Student: The target is Protein ApaG: MNSTTTQGVTVSVSTSYLSEYSSPNQEHFVFAYRIDIRNHSEYTVKLLRRHWHIYDANGVVREVEGEGVVGQQPTLEPGDAHQYVSGCNLKTGIGKMRGTYLMERVADGRTFEVEIPEFTLVVPFRLN

The starting antibody Fv, numbered sequentially along each chain, is: VH: EVQLVESGGGLVQPGGSLRLSCAASGFSIGDYVIHWVRQAPGKGLEWVAYIEESEDDISYADSVKGRFTISADTSKNTAYLQMNSLRAEDTAVYYCARDEDDASPFKLLVYWGQGTLVTVSS VL: DIQMTQSPSSLSASVGDRVTITCRASQSISFLLAWYQQKPGKAPKLLIYSTDILMSGVPSRFSGSRSGTDFTLTISSLQPEDFATYYCQQNFSSPYTFGQGTKVEIK

This is the structural model for those sequences.
Amino acid sequence: MNSTTTQGVTVSVSTSYLSEYSSPNQEHFVFAYRIDIRNHSEYTVKLLRRHWHIYDANGVVREVEGEGVVGQQPTLEPGDAHQYVSGCNLKTGIGKMRGTYLMERVADGRTFEVEIPEFTLVVPFRLN
Amino acid sequence: EVQLVESGGGLVQPGGSLRLSCAASGFSIGDYVIHWVRQAPGKGLEWVAYIEESEDDISYADSVKGRFTISADTSKNTAYLQMNSLRAEDTAVYYCARDEDDASPFKLLVYWGQGTLVTVSS
Amino acid sequence: DIQMTQSPSSLSASVGDRVTITCRASQSISFLLAWYQQKPGKAPKLLIYSTDILMSGVPSRFSGSRSGTDFTLTISSLQPEDFATYYCQQNFSSPYTFGQGTKVEIK
């Protein structure tokens, strides 16, 4: 579990390998990640967009940028949290992800980026 | 704002053809997977097909293979379902839907259109 | 193809009742199960995904759970706006099959 706080918004990440959904012989390794976003600031904030960088050990880097998370733009009052699960696939059993969320303070419309902590994606049989 | 609007439904004879359109706004269809799901009157949901244009990846339910063709035109931001050799059992409301995003392997139908009715009747 | 067997096909309940709907997969689908709500004349609405994760805005009286290949949607205290038809869908492999639906009606 990795965690980072930006301007009072804490993002925590945990990962799992989905062996039943993966096909290593076909270079298809599927990981799930669970995100917890907690608003410890004094402001009500709305998640507008996500921006991911996905690194595969074969040297390939993919970027994903779009509105919301799982089709949602949650509004978090002070003390609120939002949890979601999503996934990505890699061609190797080793990689990492990092990114940001673009947040909006509802009261004044000002935006700011919230860091997503970098996390590794490693199949269990490759952990040393 | 993400929106999907289906059109092209109507009354058609058995053996006939019809082309459904799914016009998207608020996102580029080239970056997402688009699905068709149908629902016969008074019945449950049946998954029909998907297209992921960026990966040239298409899949069909067995009930429509060889008769239906899904396609997309990214310049018009529109997906299509060409339905040929229509049968009475194809009578249904047809919904298009977008999954959560192009990076996720999970096929969650998060955004849905309002549907368009296809009636196949002699 | 993965069959999704949903039960019951319909039920009658009163406001305030606890309602439980089950869905069984014909093979392992891991946690990759979603629940949709559909009201007459409307498109389905995603309620729960990945077994137990609520979509934003879905009331906390809705919950999901799993035991092996058996999945459950629970409404802890039924409200008037919850009278609808509910569908499960597996998100594990194509074709992405739905259960046949459960209609929840006013008793």

Tutor: Every structure here is computed, and every change in binding is a prediction rather than a measurement.

Student: What happens with heavy A103M and light S30I?

Tutor: The calculation favors this variant, and it becomes the parent. In CDR-H3, heavy A103 touches only target V64, whereas the long, flexible methionine also reaches Y33, W52, I54 and M97, a largely hydrophobic pocket. In CDR-L1, light S30 just grazes target E20, while isoleucine packs against both E20 and L18. Either added patch of nonpolar contact could account for the gain.

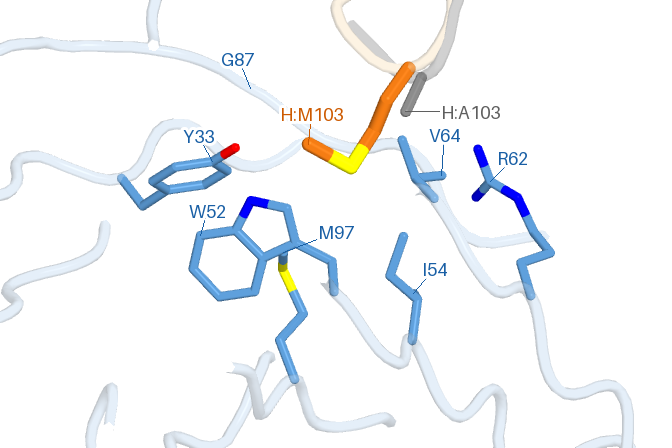
Heavy A103M beside target Y33, W52, I54, V64 and M97, with the old side chain gray, the new one orange and target residues blue. The close-ups each come from a single predicted structure, whose polar contacts are dashed; the text goes by what most predictions agree on, which may be fewer bonds.

Student: How about heavy M103I with light Y49W?

Tutor: By the model, this is far less likely to bind. The shorter, branched isoleucine keeps target W52, I54 and V64 but misses Y33 and M97. At light framework position 49, tryptophan still covers target V70 and V85 and adds Y84, but loses the tyrosine's hydrogen bond to the V85 backbone. Staying hydrophobic or aromatic is apparently not enough.

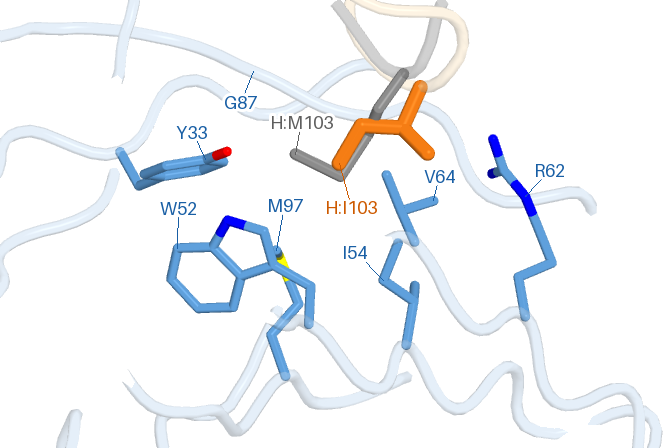
Heavy M103I among target Y33, W52, I54, V64 and M97.

Student: And heavy Y32Q with light F31K?

Tutor: It is strongly disfavored by the calculation. Heavy Y32 in CDR-H1 only brushes target R50, and glutamine makes no lasting contact. Light F31 in CDR-L1 rests on target L18, which the charged lysine abandons. Heavy Y111 also loses its hydrogen bond to the backbone of target G71.

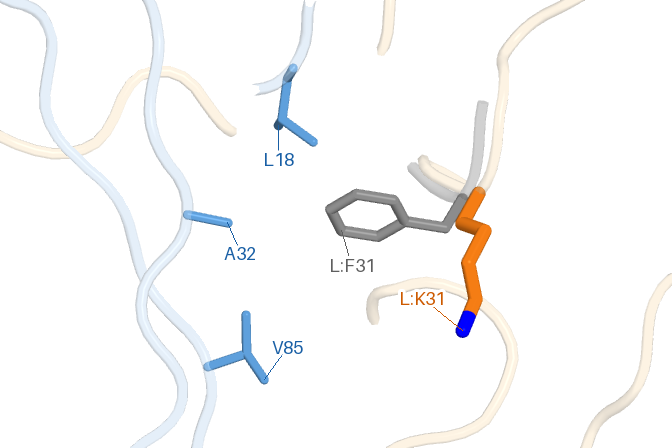
Light F31K near target L18, A32 and V85.

Student: What about heavy V110N and light Y49I?

Tutor: Binding becomes much less likely, by the model. In the parent, heavy V110 in CDR-H3 lies against target G71, and light Y49 holds neighboring V70 and V85. Asparagine is more polar than valine, and isoleucine has no hydroxyl, but the variant has no reliable predicted pose, so its contacts cannot confirm either explanation.

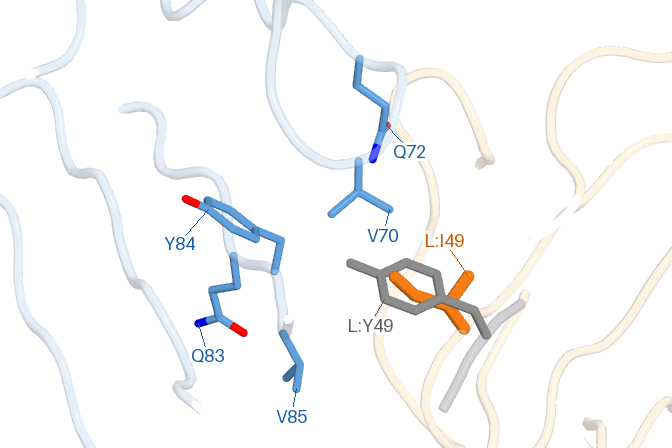
Light Y49I with target V70, Q72, Y84 and V85.

Student: Suppose the edits are heavy Y32F and light F31A.

Tutor: The calculation disfavors them. Heavy F32 keeps the ring but loses the faint touch on target R50, and light A31 is too short for target L18. Heavy P105 gains contact with target C88, without making up the difference. Both alanine and lysine at light 31 leave L18, which suggests the phenylalanine matters, although heavy Y32 changes in both variants too.

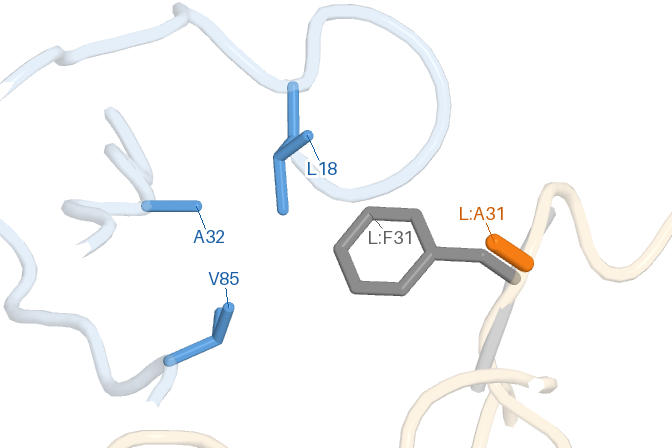
Light F31A near target L18, A32 and V85.

Student: How does heavy Y32N/R98G/L108R with light Y49A fare?

Tutor: It is far less likely to bind, by the model. Heavy N32 drops the marginal contact with target R50, and heavy 98 in CDR-H3 has no steady contact either way. Heavy R108 packs on target V70, which leucine barely reaches, but light A49 gives up V70 and V85 entirely.

The surrounding contacts shift as well. Heavy E100 leaves target V70 and S86, and heavy D101 trades its salt bridge with R50 for a hydrogen bond to S86. Light D52 pairs with target R34 and light I53 meets Q83, but these gains evidently do not compensate.

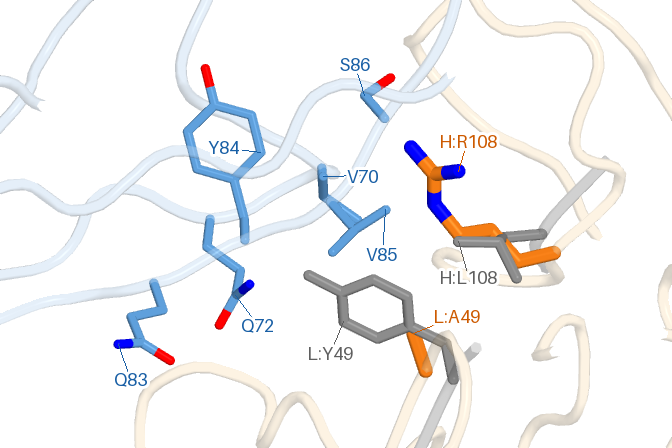
Light Y49A and heavy L108R around target V70, V85 and S86.

Student: What does heavy M103D with light Y49I do?

Tutor: This variant is disfavored by the calculation. Heavy D103 forms a salt bridge with target R50 but retains only V64 from the methionine's pocket. Light I49 keeps target V70 and loses V85, including the backbone hydrogen bond. Light D52 and I53 again pick up target R34 and Q83, while heavy E100 loses its bond to S86. A new charge pair seems a poor trade for so much packing.

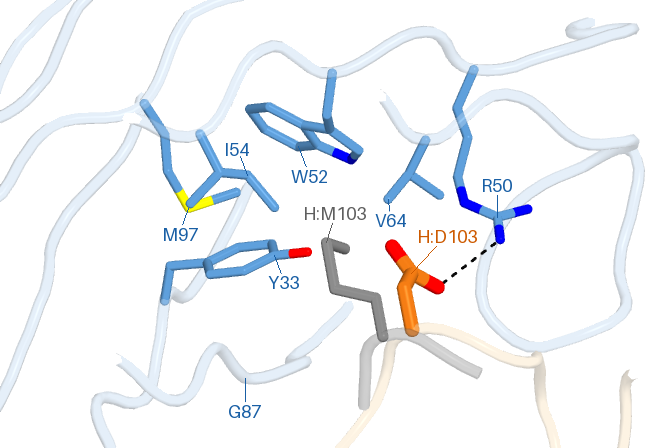
Heavy M103D with target R50, W52, I54 and V64.

Student: And prolines in CDR-H3, heavy E100P/L108P?

Tutor: The model sees essentially no change, so the parent stays. Heavy P100 still packs on target V70 but lacks the glutamate's hydrogen bond to S86. Heavy P108 loses a marginal touch on V70, and heavy F106 gains target A32. That S86 bond may be dispensable, or its loss may be offset.

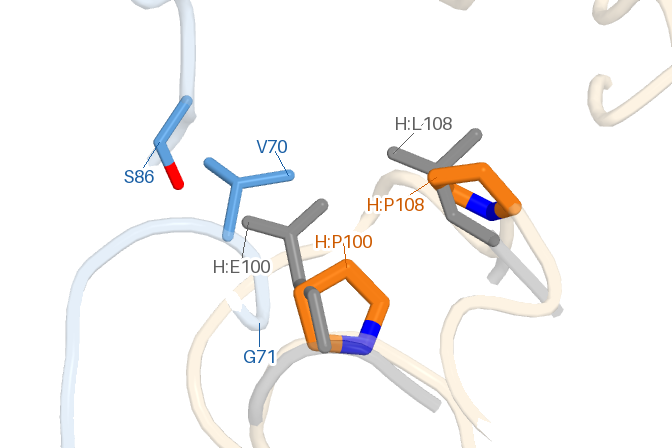
Heavy E100P and L108P near target V70, G71 and S86.

Student: What about light F31V/F92L?

Tutor: The calculation strongly disfavors it. In the parent, light F31 covers target L18, while light F92 in CDR-L3 packs on E20 and Y21 and hydrogen-bonds to Y21 through its backbone. Smaller aliphatic side chains may cover this patch poorly, but that is a guess, since the variant's pose is too uncertain to interpret.

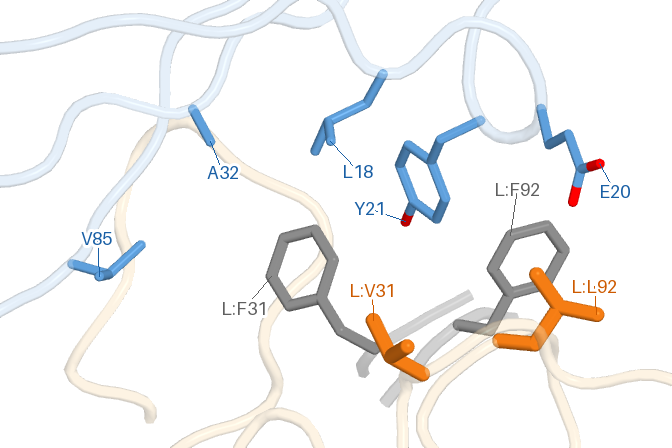
Light F92L and F31V near target L18, E20 and Y21.

Student: How does heavy E52D/E53P/E100D/P105I turn out?

Tutor: It is more likely to bind, by the model, and becomes the new parent. Heavy I105 keeps the proline's backbone hydrogen bond to target Y21 and its packing on Y21 and G87, and extends to C88 and N89. The shorter heavy D100 stays on target V70, adds G71, and hydrogen-bonds to the G71 backbone instead of S86. The CDR-H2 positions, heavy 52 and 53, make no steady contact before or after.

Nearby, heavy D101 switches from target R50 to S86, heavy D102 gains hydrogen bonds to Y33 and W52, and heavy F106 slips off Y21. The loop may be better seated overall, but no single edit can take the credit.

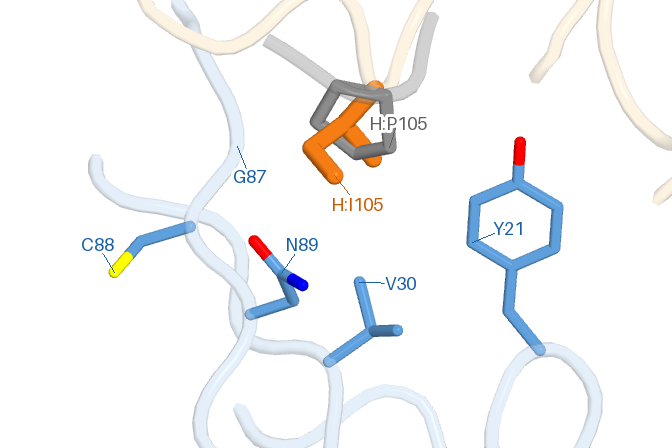
Heavy P105I with target Y21, G87, C88 and N89.

Student: What happens with heavy D102P/M103N?

Tutor: The pair is disfavored by the calculation. In CDR-H3, heavy D102 hydrogen-bonds to target Y33, W52 and S86 and forms a salt bridge with R50. Proline has neither a carboxylate nor a backbone NH, and merely packs on V64. Heavy N103 exchanges the methionine's packing on target I54, V64 and C88 for a hydrogen bond to R62. Heavy D101 returns to R50 but lets go of S86.

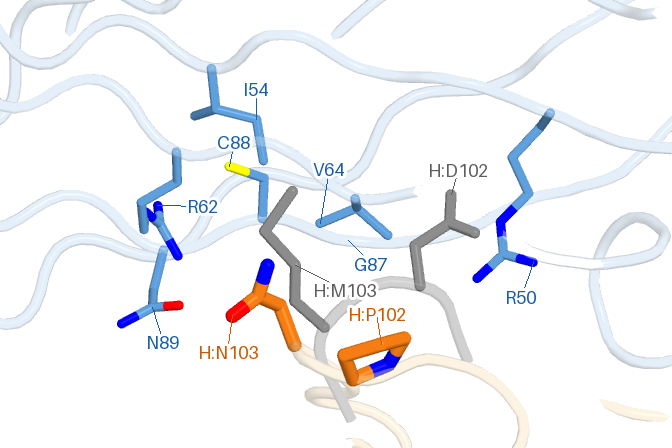
Heavy M103N and D102P near target R50, I54, R62 and V64.

Student: And heavy D102Y with light F92W?

Tutor: By the model, these make binding less likely. Heavy Y102 packs on target R50 and V64 but loses the aspartate's salt bridge and hydrogen bonds. Light W92 preserves the phenylalanine's contacts with target E20 and Y21, though light I30 loses L18, and heavy F106 and V110 lose A32 and V70. The lost polar network is the likelier cause, but the edits are not separated.

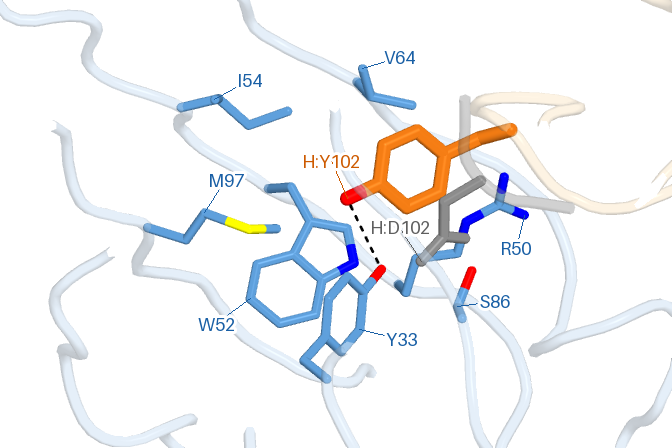
Heavy D102Y among target Y33, R50, W52, V64 and S86.

Student: What of heavy Y32L/F106L?

Tutor: The calculation disfavors this variant. In CDR-H3, heavy F106 spans target L18, A32, V85, S86 and G87, whereas leucine holds only V85 and S86. Heavy L32 loses faint contacts with target R50, G66 and E67, and light F92 loses its backbone bond to Y21. The broad ring probably bridges a surface that leucine cannot.

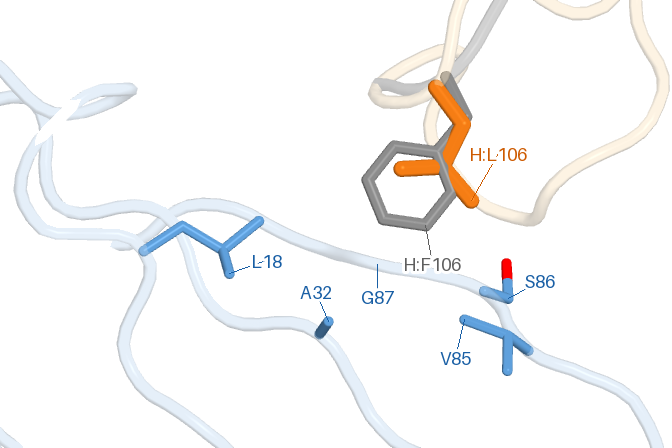
Heavy F106L with target L18, A32, V85, S86 and G87.

Student: How about heavy D99S with light N91Y?

Tutor: This is favored by the calculation and takes over as the parent. The edited residues' own contacts do not explain why. Heavy 99 in CDR-H3 has no steady target contact either way, and light Y91 in CDR-L3 only grazes target Y21, losing the backbone hydrogen bond the asparagine makes.

The effect may be indirect. Heavy D101 gains a hydrogen bond to the backbone of target G87, heavy D102 packs on W52, and heavy F106 regains Y21 while leaving A32 and V85. Heavy V110 also leaves target V70.

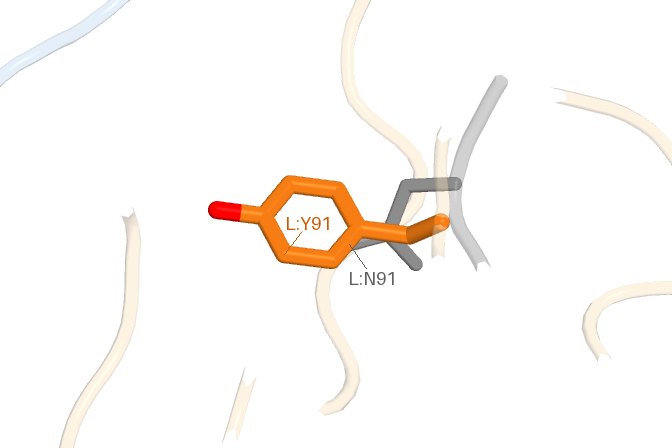
Light N91Y, with no target residue close enough to be drawn.

Student: What does heavy D102P/M103N do on this parent?

Tutor: Once more it is less likely to bind, by the model. Heavy P102 hardly reaches target R50 and loses Y33, W52 and S86. Heavy N103 keeps target V64 but not W52, I54 or C88. Heavy D101 shifts from target S86 and G87 toward R50 and V70. In both settings, the rearranged loop seems unable to replace what aspartate and methionine supply.

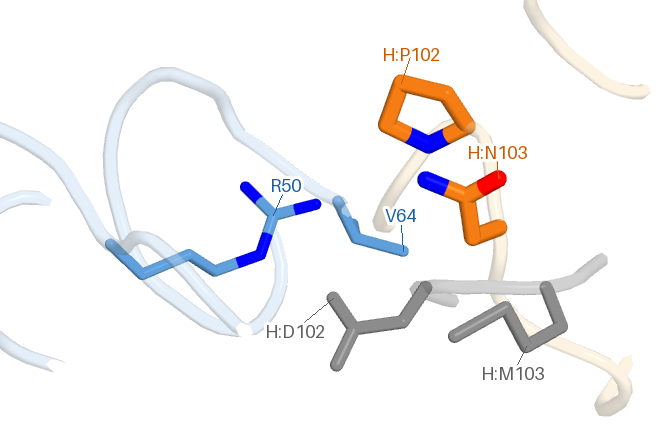
Heavy D102P and M103N near target R50 and V64, with the old binder laid onto the new pose.

Student: Which design is best overall?

Tutor: The one carrying heavy E52D/E53P/D99S/E100D/A103M/P105I and light S30I/N91Y. By the model it is far more likely to bind than the start, and its predicted interface is confident.

Its sequence is: VH: EVQLVESGGGLVQPGGSLRLSCAASGFSIGDYVIHWVRQAPGKGLEWVAYIDPSEDDISYADSVKGRFTISADTSKNTAYLQMNSLRAEDTAVYYCARSDDDMSIFKLLVYWGQGTLVTVSS VL: DIQMTQSPSSLSASVGDRVTITCRASQSIIFLLAWYQQKPGKAPKLLIYSTDILMSGVPSRFSGSRSGTDFTLTISSLQPEDFATYYCQQYFSSPYTFGQGTKVEIK

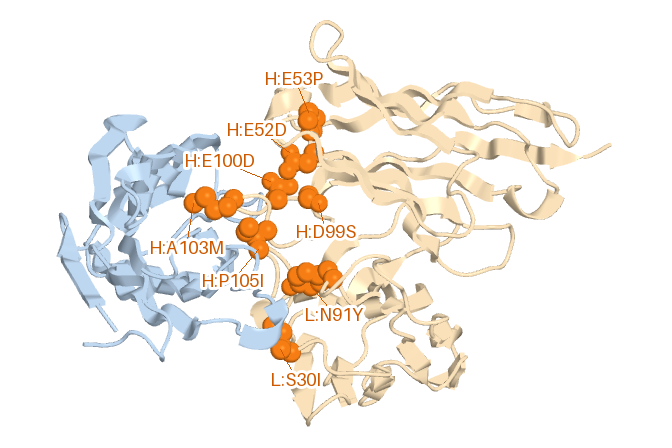
The whole final complex, with the target pale blue, the binder pale orange and side chains that differ from the start as orange spheres.

Student: So what does this target want from a binder?

Tutor: Since the edits come in groups, each preference is an inference. The predictions favor a CDR-H3 with polar anchors beside nonpolar packing. Heavy 102 suits an aspartate engaging target R50, Y33 and W52, with heavy D101 bonding to S86 and G87. Heavy 103 suits a long, flexible methionine against target W52, I54 and V64. Heavy I105 and F106 cover target Y21 and the S86 to N89 stretch, while heavy D100 and Y111 hold G71.

On the light chain, the predictions favor hydrophobic I30 and aromatic F31 over target L18, F92 against E20 and Y21, and Y49 packing on V70 while bonding to the V85 backbone.

They argue against shortening heavy 103 or making it polar, removing the carboxylate at heavy 102, shrinking the rings at heavy 106 or light 31 and 92, and replacing light Y49. Heavy Y32 is also safer kept, though it barely reaches the target.